User: The target is a DUF2442 domain containing protein from Laribacter: MTARLTQVLPLHGQRMIVGFDNGISATLWLSRVTAGMQEDFSALADPALFRSATVSDNQVVWSNGLKLSGEQLYAHARGQH

The starting antibody Fv, with its heavy (HC) and light (LC) chains each numbered sequentially: VH: QVQLKESGPGLVQPSQTLSLTCTVSGFSPPYPEDNWVRQATGRGLEWMGGVYFDGVTDYNSALKSRLTITRDTSKSQVFLKMHSLQSEDTATYYCARVDYTFFTPSYALDAWGQGTTVTVSS VL: DIQMTQSPASLSASLGETVTIECRASEDIYGFLAWYQQKPGKSPQLLIYNANKLHTGVPSRFSGSGSGTQYSLKINSLQSEDVASYFCQHDYTGEYTFGGGTKLELK

Predicted starting complex, target first:
Amino acid sequence: MTARLTQVLPLHGQRMIVGFDNGISATLWLSRVTAGMQEDFSALADPALFRSATVSDNQVVWSNGLKLSGEQLYAHARGQH
Amino acid sequence: QVQLKESGPGLVQPSQTLSLTCTVSGFSPPYPEDNWVRQATGRGLEWMGGVYFDGVTDYNSALKSRLTITRDTSKSQVFLKMHSLQSEDTATYYCARVDYTFFTPSYALDAWGQGTTVTVSS
Amino acid sequence: DIQMTQSPASLSASLGETVTIECRASEDIYGFLAWYQQKPGKSPQLLIYNANKLHTGVPSRFSGSGSGTQYSLKINSLQSEDVASYFCQHDYTGEYTFGGGTKLELK
Repeated sequence: MTARLTQVLPLHGQRMIVGFDNGISATLWLSRVTAGMQEDFSALADPALFRSATVSDNQVVWSNGLKLSGEQLYAHARGQH
Repeated sequence: QVQLKESGPGLVQPSQTLSLTCTVSGFSPPYPEDNWVRQATGRGLEWMGGVYFDGVTDYNSALKSRLTITRDTSKSQVFLKMHSLQSEDTATYYCARVDYTFFTPSYALDAWGQGTTVTVSS
Repeated sequence: DIQMTQSPASLSASLGETVTIECRASEDIYGFLAWYQQKPGKSPQLLIYNANKLHTGVPSRFSGSGSGTQYSLKINSLQSEDVASYFCQHDYTGEYTFGGGTKLELK
């Protein structure tokens, strides 16, 4: 039913490529993914922090503890198809 | 192995528009960023700008007002157009590629063309 | 934008010597730095990425080090094929900036 995150690749300009175990991938803008969320993602404007992104337990995780769920990211990736 | 080759005019007049083509051949990865870098004779390297696999661009702020970089994915080509040429624009122009990967993130320019020399007559 | 200052602008050294080239950034670039070698009449080629990682095929006599604003390229046991210009470059932001270059010659 839902696919799980396998990869994240941060790009310049606060966007990232995400990949899932069903073969879907998408390029997502951080501002669009985080729109309307109460948690503050403004620290990710720092390129060094943004490039720290990894996949852990079906989440994108940054070194400062910020994270985005794989389910949320998959919904955004599907909305582009 | 990816290969990059620049082509364009060797000699142009002041105030004219420069048009260069970078032709990409060989095995192409899915997420390239292709960049233009120039080098005046006996001088350093100057990054001019680049274009991502999906057409998003970044430019050197000093050149942005007269520079357009585009891509034609169907032809495996990247283009540079630069207006209002002056003698200071005499240089060798390189295209160079960043290949974004998931395994070892590196934004370095790991593939370079041979360069094409452009002279702006005085 | 971030400025990169290389030193020295040129140097001469003998075969077998160890040479060091310095690169300073105008602000912290967090190790997001590459080194390129440009042999006479040729295109630049990547030597080192992420400050200290050797690119595939680069001899182990080359090494990179540094952090923050200060970075170095070291060539141990200089060989004749190392005659080239060397450039540092940051990729911390999307506006890539090169250092002014260092021309290395044999004595």

Advisor: All structures and effects here come from computational prediction, so real binding may differ.

User: Briefly, what does asparagine in place of HC Tyr52 do to binding?

Advisor: It is predicted to impair it severely. The tyrosine packs against target Arg15, whereas asparagine hydrogen-bonds to target Thr27. HC Glu33 gains a salt bridge to Arg15, but HC Asp54 loses its own, and HC Val56 also leaves that arginine. The smaller residue seems to unsettle its neighbours. The starting design remains the baseline.

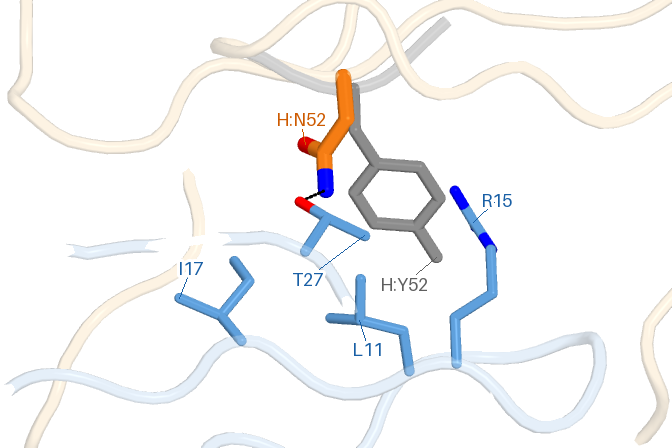
Asparagine in place of HC Tyr52 near target Arg15 and Thr27, with the old binder laid onto the new pose, the old side chain gray, the new one orange and target residues blue. In every panel, a dashed line is a polar contact in that particular model; the text follows the consensus of the predictions, so the two can differ.

User: What is the net effect of leucine in place of HC Phe53 together with isoleucine in place of HC Val56?

Advisor: A large predicted loss in binding, so the baseline stays. Phe53 rests on target Leu11 and Ile17, and Val56 on target Arg15 and Trp29. The variant cannot be placed reliably. Both substitutions keep hydrophobic character, so shape may matter, though either could be responsible.

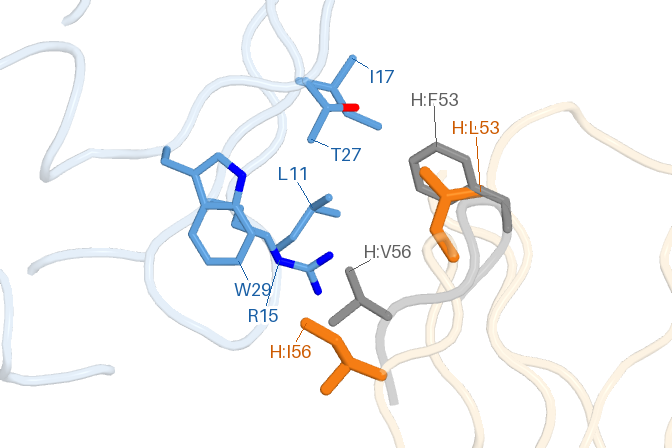
Leucine in place of HC Phe53 and isoleucine in place of HC Val56, with target Leu11, Arg15, Ile17 and Trp29.

User: Which way does binding move with arginine in place of HC Phe53?

Advisor: Steeply downward in the prediction, with no trustworthy pose. A charged group replaces the ring lying on target Leu11 and Ile17, and this nonpolar patch probably offers little to repay its loss of surrounding water. Phe53 stays.

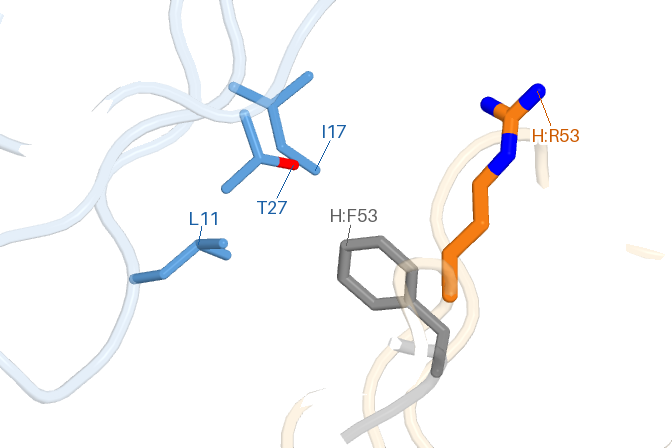
Arginine in place of HC Phe53, with target Leu11, Ile17 and Thr27.

User: True or false: tryptophan in place of both HC Tyr31 and LC Tyr92 would cost some binding.

Advisor: True, a great deal is expected to be lost. Tyr31 packs on target Ile17 and hydrogen-bonds to target Ser25. Tyr92 lies against target Pro47 and Ala48 and hydrogen-bonds to target Asp46. Tryptophan is bulkier and lacks the hydroxyl, but the variant's pose is too uncertain to show which site suffers. Both tyrosines stay.

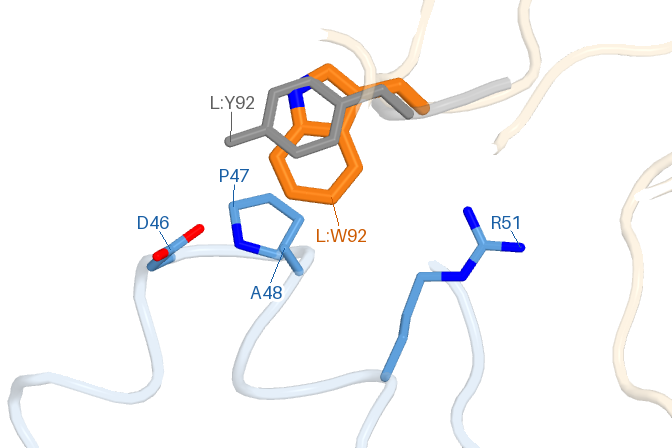
Tryptophan in place of LC Tyr92, with target Asp46, Pro47, Ala48 and Arg51.

User: With only phenylalanine in place of LC Tyr92, does the variant bind less well than the baseline?

Advisor: Yes, less well in the model, so it is dropped. The ring still covers target Pro47 and Ala48, but the hydrogen bond to target Asp46 goes, and LC Phe32 slips off Ala48. Since this substitution removes only the hydroxyl, that group appears to be useful here.

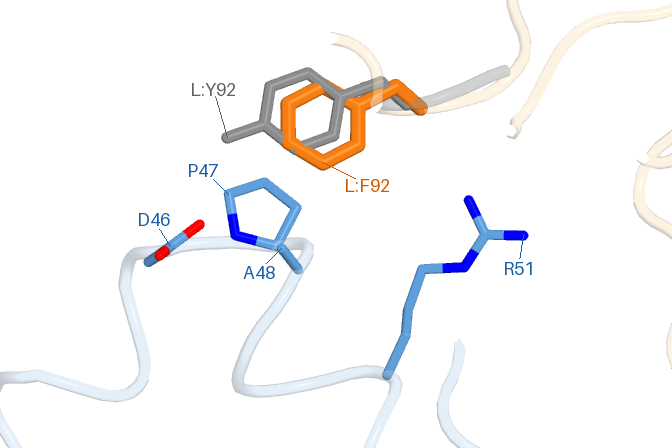
Phenylalanine in place of LC Tyr92, with target Asp46, Pro47, Ala48 and Arg51.

User: Briefly, phenylalanine in place of HC Tyr107 and binding?

Advisor: It is predicted to improve it, and this becomes the baseline. The hydrogen bond to the backbone of target Pro10 disappears, but the ring keeps its packing on target His12 and Arg51 and adds target Leu11. Closer nonpolar packing plausibly outweighs the hydroxyl at this site. HC Tyr52 also eases away from target Arg15.

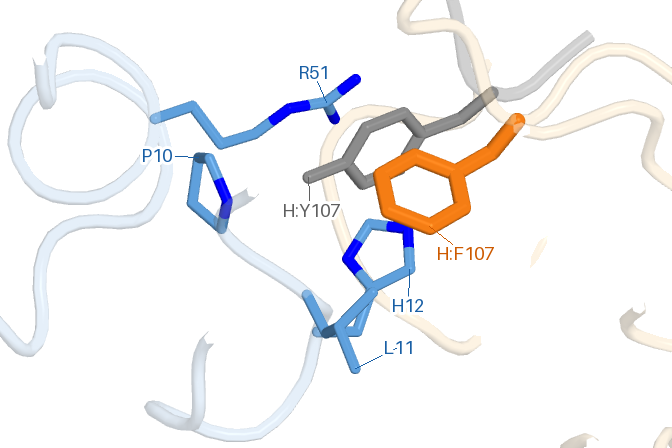
Phenylalanine in place of HC Tyr107, with target Pro10, Leu11, His12 and Arg51.

User: What is the net effect of serine in place of HC Phe102 plus arginine in place of HC Pro105?

Advisor: A net gain in predicted binding, and both enter the baseline. Phe102 packs on target Leu9, while serine only grazes that residue and target Gln7. Pro105 has no lasting contact, but arginine lies along target Pro10 and hydrogen-bonds to the backbone of target Val8, Arg51 and Ala53. Its long side chain is well suited to reaching carbonyl oxygens. That is a plausible source of the gain, although this step cannot separate the substitutions.

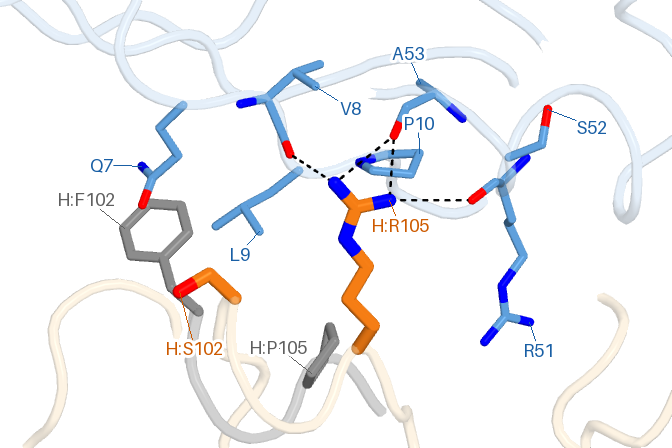
Arginine in place of HC Pro105 and serine in place of HC Phe102, with target Gln7, Val8, Leu9, Pro10, Arg51 and Ala53.

User: In which direction does leucine in place of HC Tyr31 shift binding?

Advisor: Neither way, by the prediction. Leucine keeps the packing on target Ile17 but gives up target Leu9 and the hydrogen bond to target Ser25. Meanwhile HC Val56 regains target Trp29. Hydrophobic contact with Ile17 may be enough here, but with no gain the baseline keeps tyrosine.

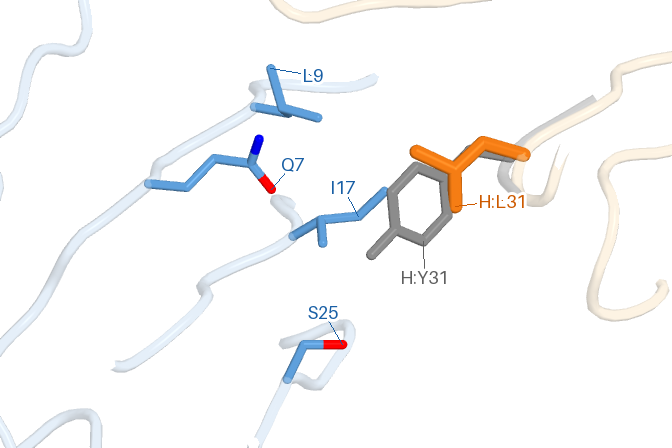
Leucine in place of HC Tyr31, with target Leu9, Ile17 and Ser25.

User: True or false: arginine in place of HC Tyr52 would cost some binding.

Advisor: True, binding is predicted to weaken, so Tyr52 stays. In this baseline it only brushes target Leu11, His12 and Arg15. Arginine brings a positive charge close to Arg15, which likely repels it, and LC Asp91 loses its backbone hydrogen bond to His12.

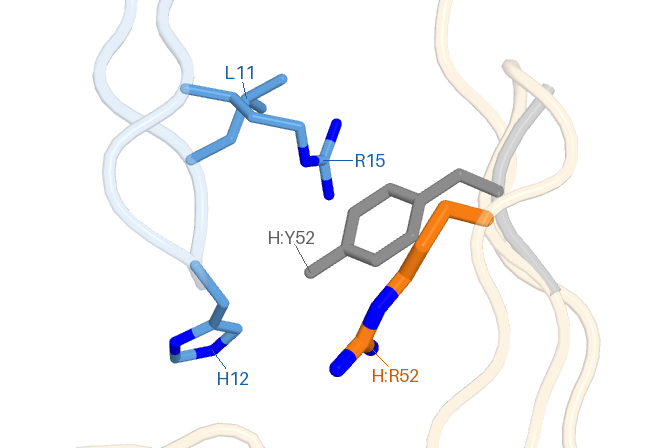
Arginine in place of HC Tyr52, with target Leu11, His12 and Arg15.

User: Does lysine in place of HC Thr101 leave binding weaker than the baseline?

Advisor: No, modelled binding is about as good. Threonine merely skims target Leu9, and lysine finds no steady partner, so little seems to be at stake. The baseline is unchanged.

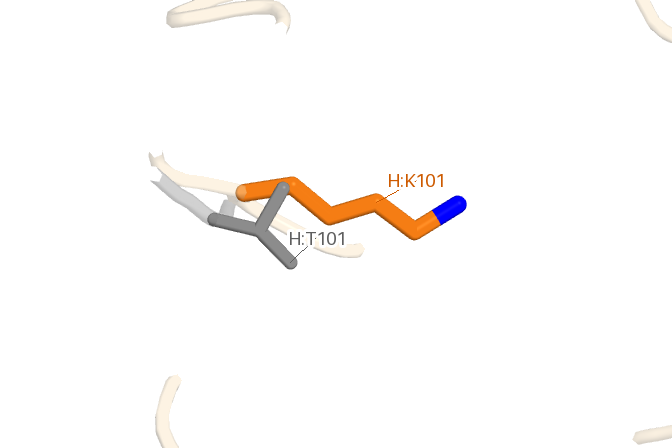
Lysine in place of HC Thr101, with no target residue close enough to be drawn.

User: Briefly, how does serine in place of HC Asp58 affect binding?

Advisor: No real effect is predicted. The aspartate has only a glancing contact with target His12, and serine has none that persists. The charge appears dispensable, but its removal brings no advantage and is not carried forward.

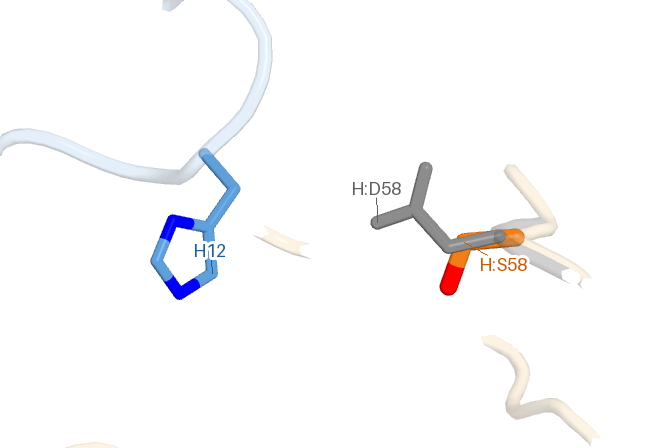
Serine in place of HC Asp58, with target His12.

User: What is the net result of aspartate in place of HC Ser102 with isoleucine in place of LC Phe32?

Advisor: A heavy loss in computed binding, so neither is kept. Ser102 hardly meets target Gln7 and Leu9, whereas Phe32 packs on target Ala48 and Arg51. Losing that flat ring could hurt, as could a charge beside Leu9. With no dependable pose, the cause remains open.

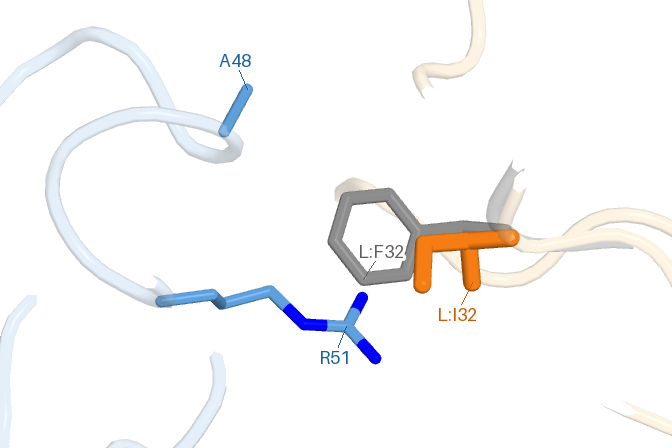
Isoleucine in place of LC Phe32 near target Ala48 and Arg51, with the variant laid onto the earlier design's pose.

User: Which way does binding go with aspartate in place of both HC Tyr52 and LC Tyr96?

Advisor: Sharply downward in the model, and the baseline stands. Asp52 forms a salt bridge with target Arg15, which the tyrosine only brushes. However, Asp96 retains little of Tyr96's packing on target His12, and backbone hydrogen bonds vanish from LC Asp91 to His12 and from LC Tyr92 to target Arg51. The new charge pair does not rescue the variant, though neither substitution can be blamed alone.

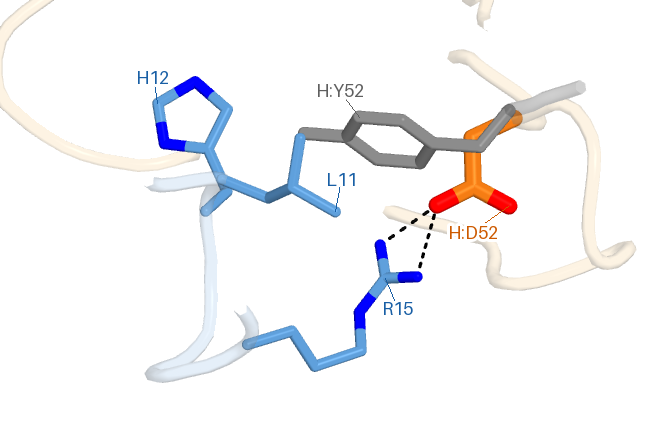
Aspartate in place of HC Tyr52, with target Leu11, His12 and Arg15.

User: True or false: histidine in place of LC Gly94 would cost some binding.

Advisor: False, binding is expected to hold about level. Histidine packs on target His12, which glycine scarcely reaches, and HC Tyr52 and Phe107 gain contacts nearby. Against that, LC Asp91 and Tyr92 lose their backbone hydrogen bonds to target His12 and Arg51, respectively. The changes seem to cancel, and glycine stays.

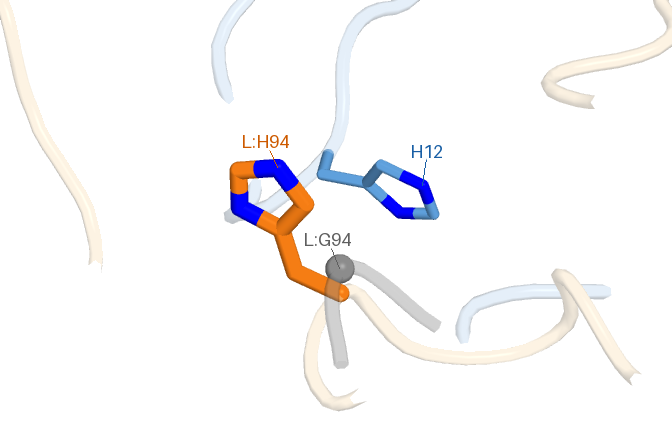
Histidine in place of LC Gly94, with target His12.

User: Does the variant with arginine in place of LC Tyr92 bind less well than the baseline?

Advisor: Yes, its predicted binding is weaker, so it is set aside. Arginine keeps only the packing on target Pro47, losing target Ala48, the hydrogen bond to target Asp46 and the backbone bond to target Arg51. No salt bridge to Asp46 appears. As with phenylalanine, this suggests the site suits a ring and hydroxyl together.

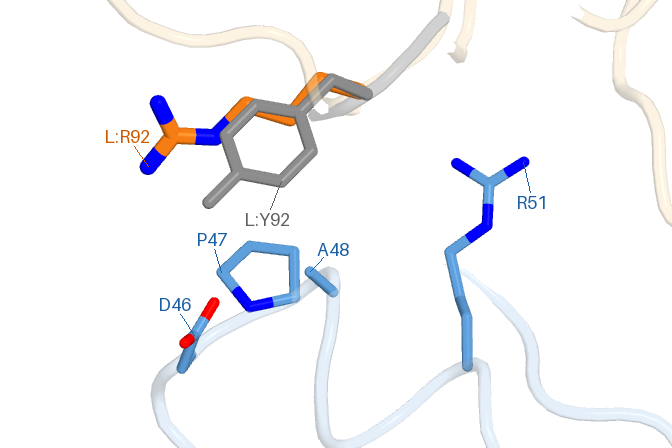
Arginine in place of LC Tyr92, with target Asp46, Pro47, Ala48 and Arg51.

User: Briefly, what do tryptophan in place of HC Asp54 and isoleucine in place of HC Tyr100 do to binding?

Advisor: They are predicted to impair it greatly, and neither is adopted. Asp54 makes a salt bridge with target Arg15. Tyr100 spans target Leu9, Pro10 and Leu11 and hydrogen-bonds to the Pro10 backbone. The replacements lack the charge and the hydroxyl, respectively, but no convincing pose emerges to show which matters more.

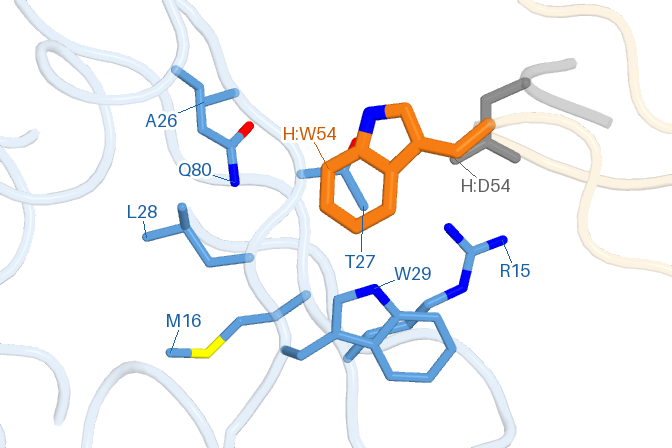
Tryptophan in place of HC Asp54 near target Arg15, Thr27 and Trp29, with the variant laid onto the earlier design's pose.

User: What is the net effect of tyrosine in place of LC Asp91 and methionine in place of LC Tyr96?

Advisor: A large net loss in modelled binding, leaving the baseline as it is. Tyr91 keeps the backbone hydrogen bond to target Arg51 but loses aspartate's salt bridge to it and the backbone bond to target His12. Met96 only grazes His12, where the tyrosine packs. Either loss, or both, could explain the outcome.

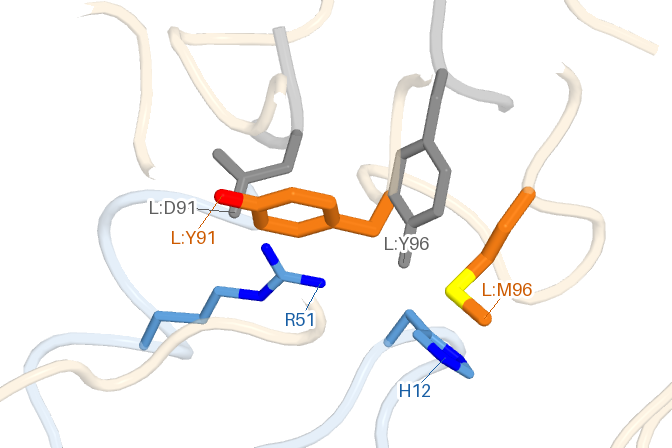
Tyrosine in place of LC Asp91 and methionine in place of LC Tyr96, with target His12 and Arg51.

User: Which design is best overall, and what does this target want from a binder?

Advisor: The best carries serine in place of HC Phe102, arginine in place of HC Pro105 and phenylalanine in place of HC Tyr107. It has a confidently modelled interface and is predicted to bind far better than the start: VH: QVQLKESGPGLVQPSQTLSLTCTVSGFSPPYPEDNWVRQATGRGLEWMGGVYFDGVTDYNSALKSRLTITRDTSKSQVFLKMHSLQSEDTATYYCARVDYTSFTRSFALDAWGQGTTVTVSS VL: DIQMTQSPASLSASLGETVTIECRASEDIYGFLAWYQQKPGKSPQLLIYNANKLHTGVPSRFSGSGSGTQYSLKINSLQSEDVASYFCQHDYTGEYTFGGGTKLELK

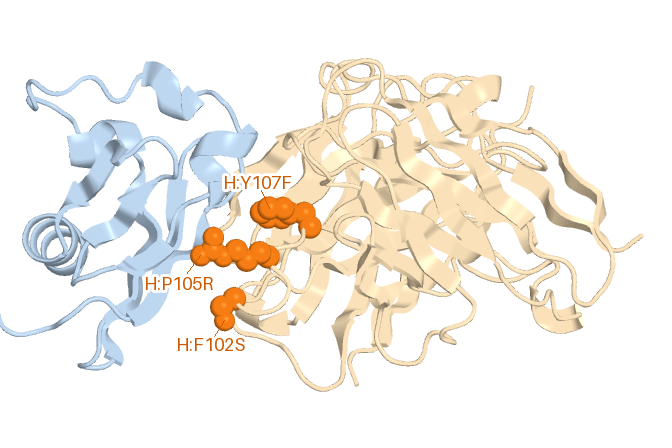
The whole final complex, with the target pale blue, the binder pale orange and side chains that differ from the start as orange spheres.

The predictions favor hydrophobic cover over target Leu9, Pro10, Leu11 and Ile17, supplied by HC Tyr100, Phe107, Phe53 and Tyr31, where leucine also serves. They favor arginine at HC 105 reaching the target backbone, tested only alongside serine at HC 102.

Target Arg15 and Arg51 pair with acidic side chains at HC 54 and LC 91, while LC Phe32 and Tyr96 set rings against target Arg51 and His12. Those binder positions were changed only in pairs, so their individual importance is less certain. LC 92 does best as tyrosine, with its hydroxyl on target Asp46. HC 58, HC 101 and LC 94 tolerate the substitutions tried.

The predictions argue against arginine at HC 52, HC 53 or LC 92, against shrinking HC Tyr52 to asparagine, and against trading established ring contacts for a new salt bridge.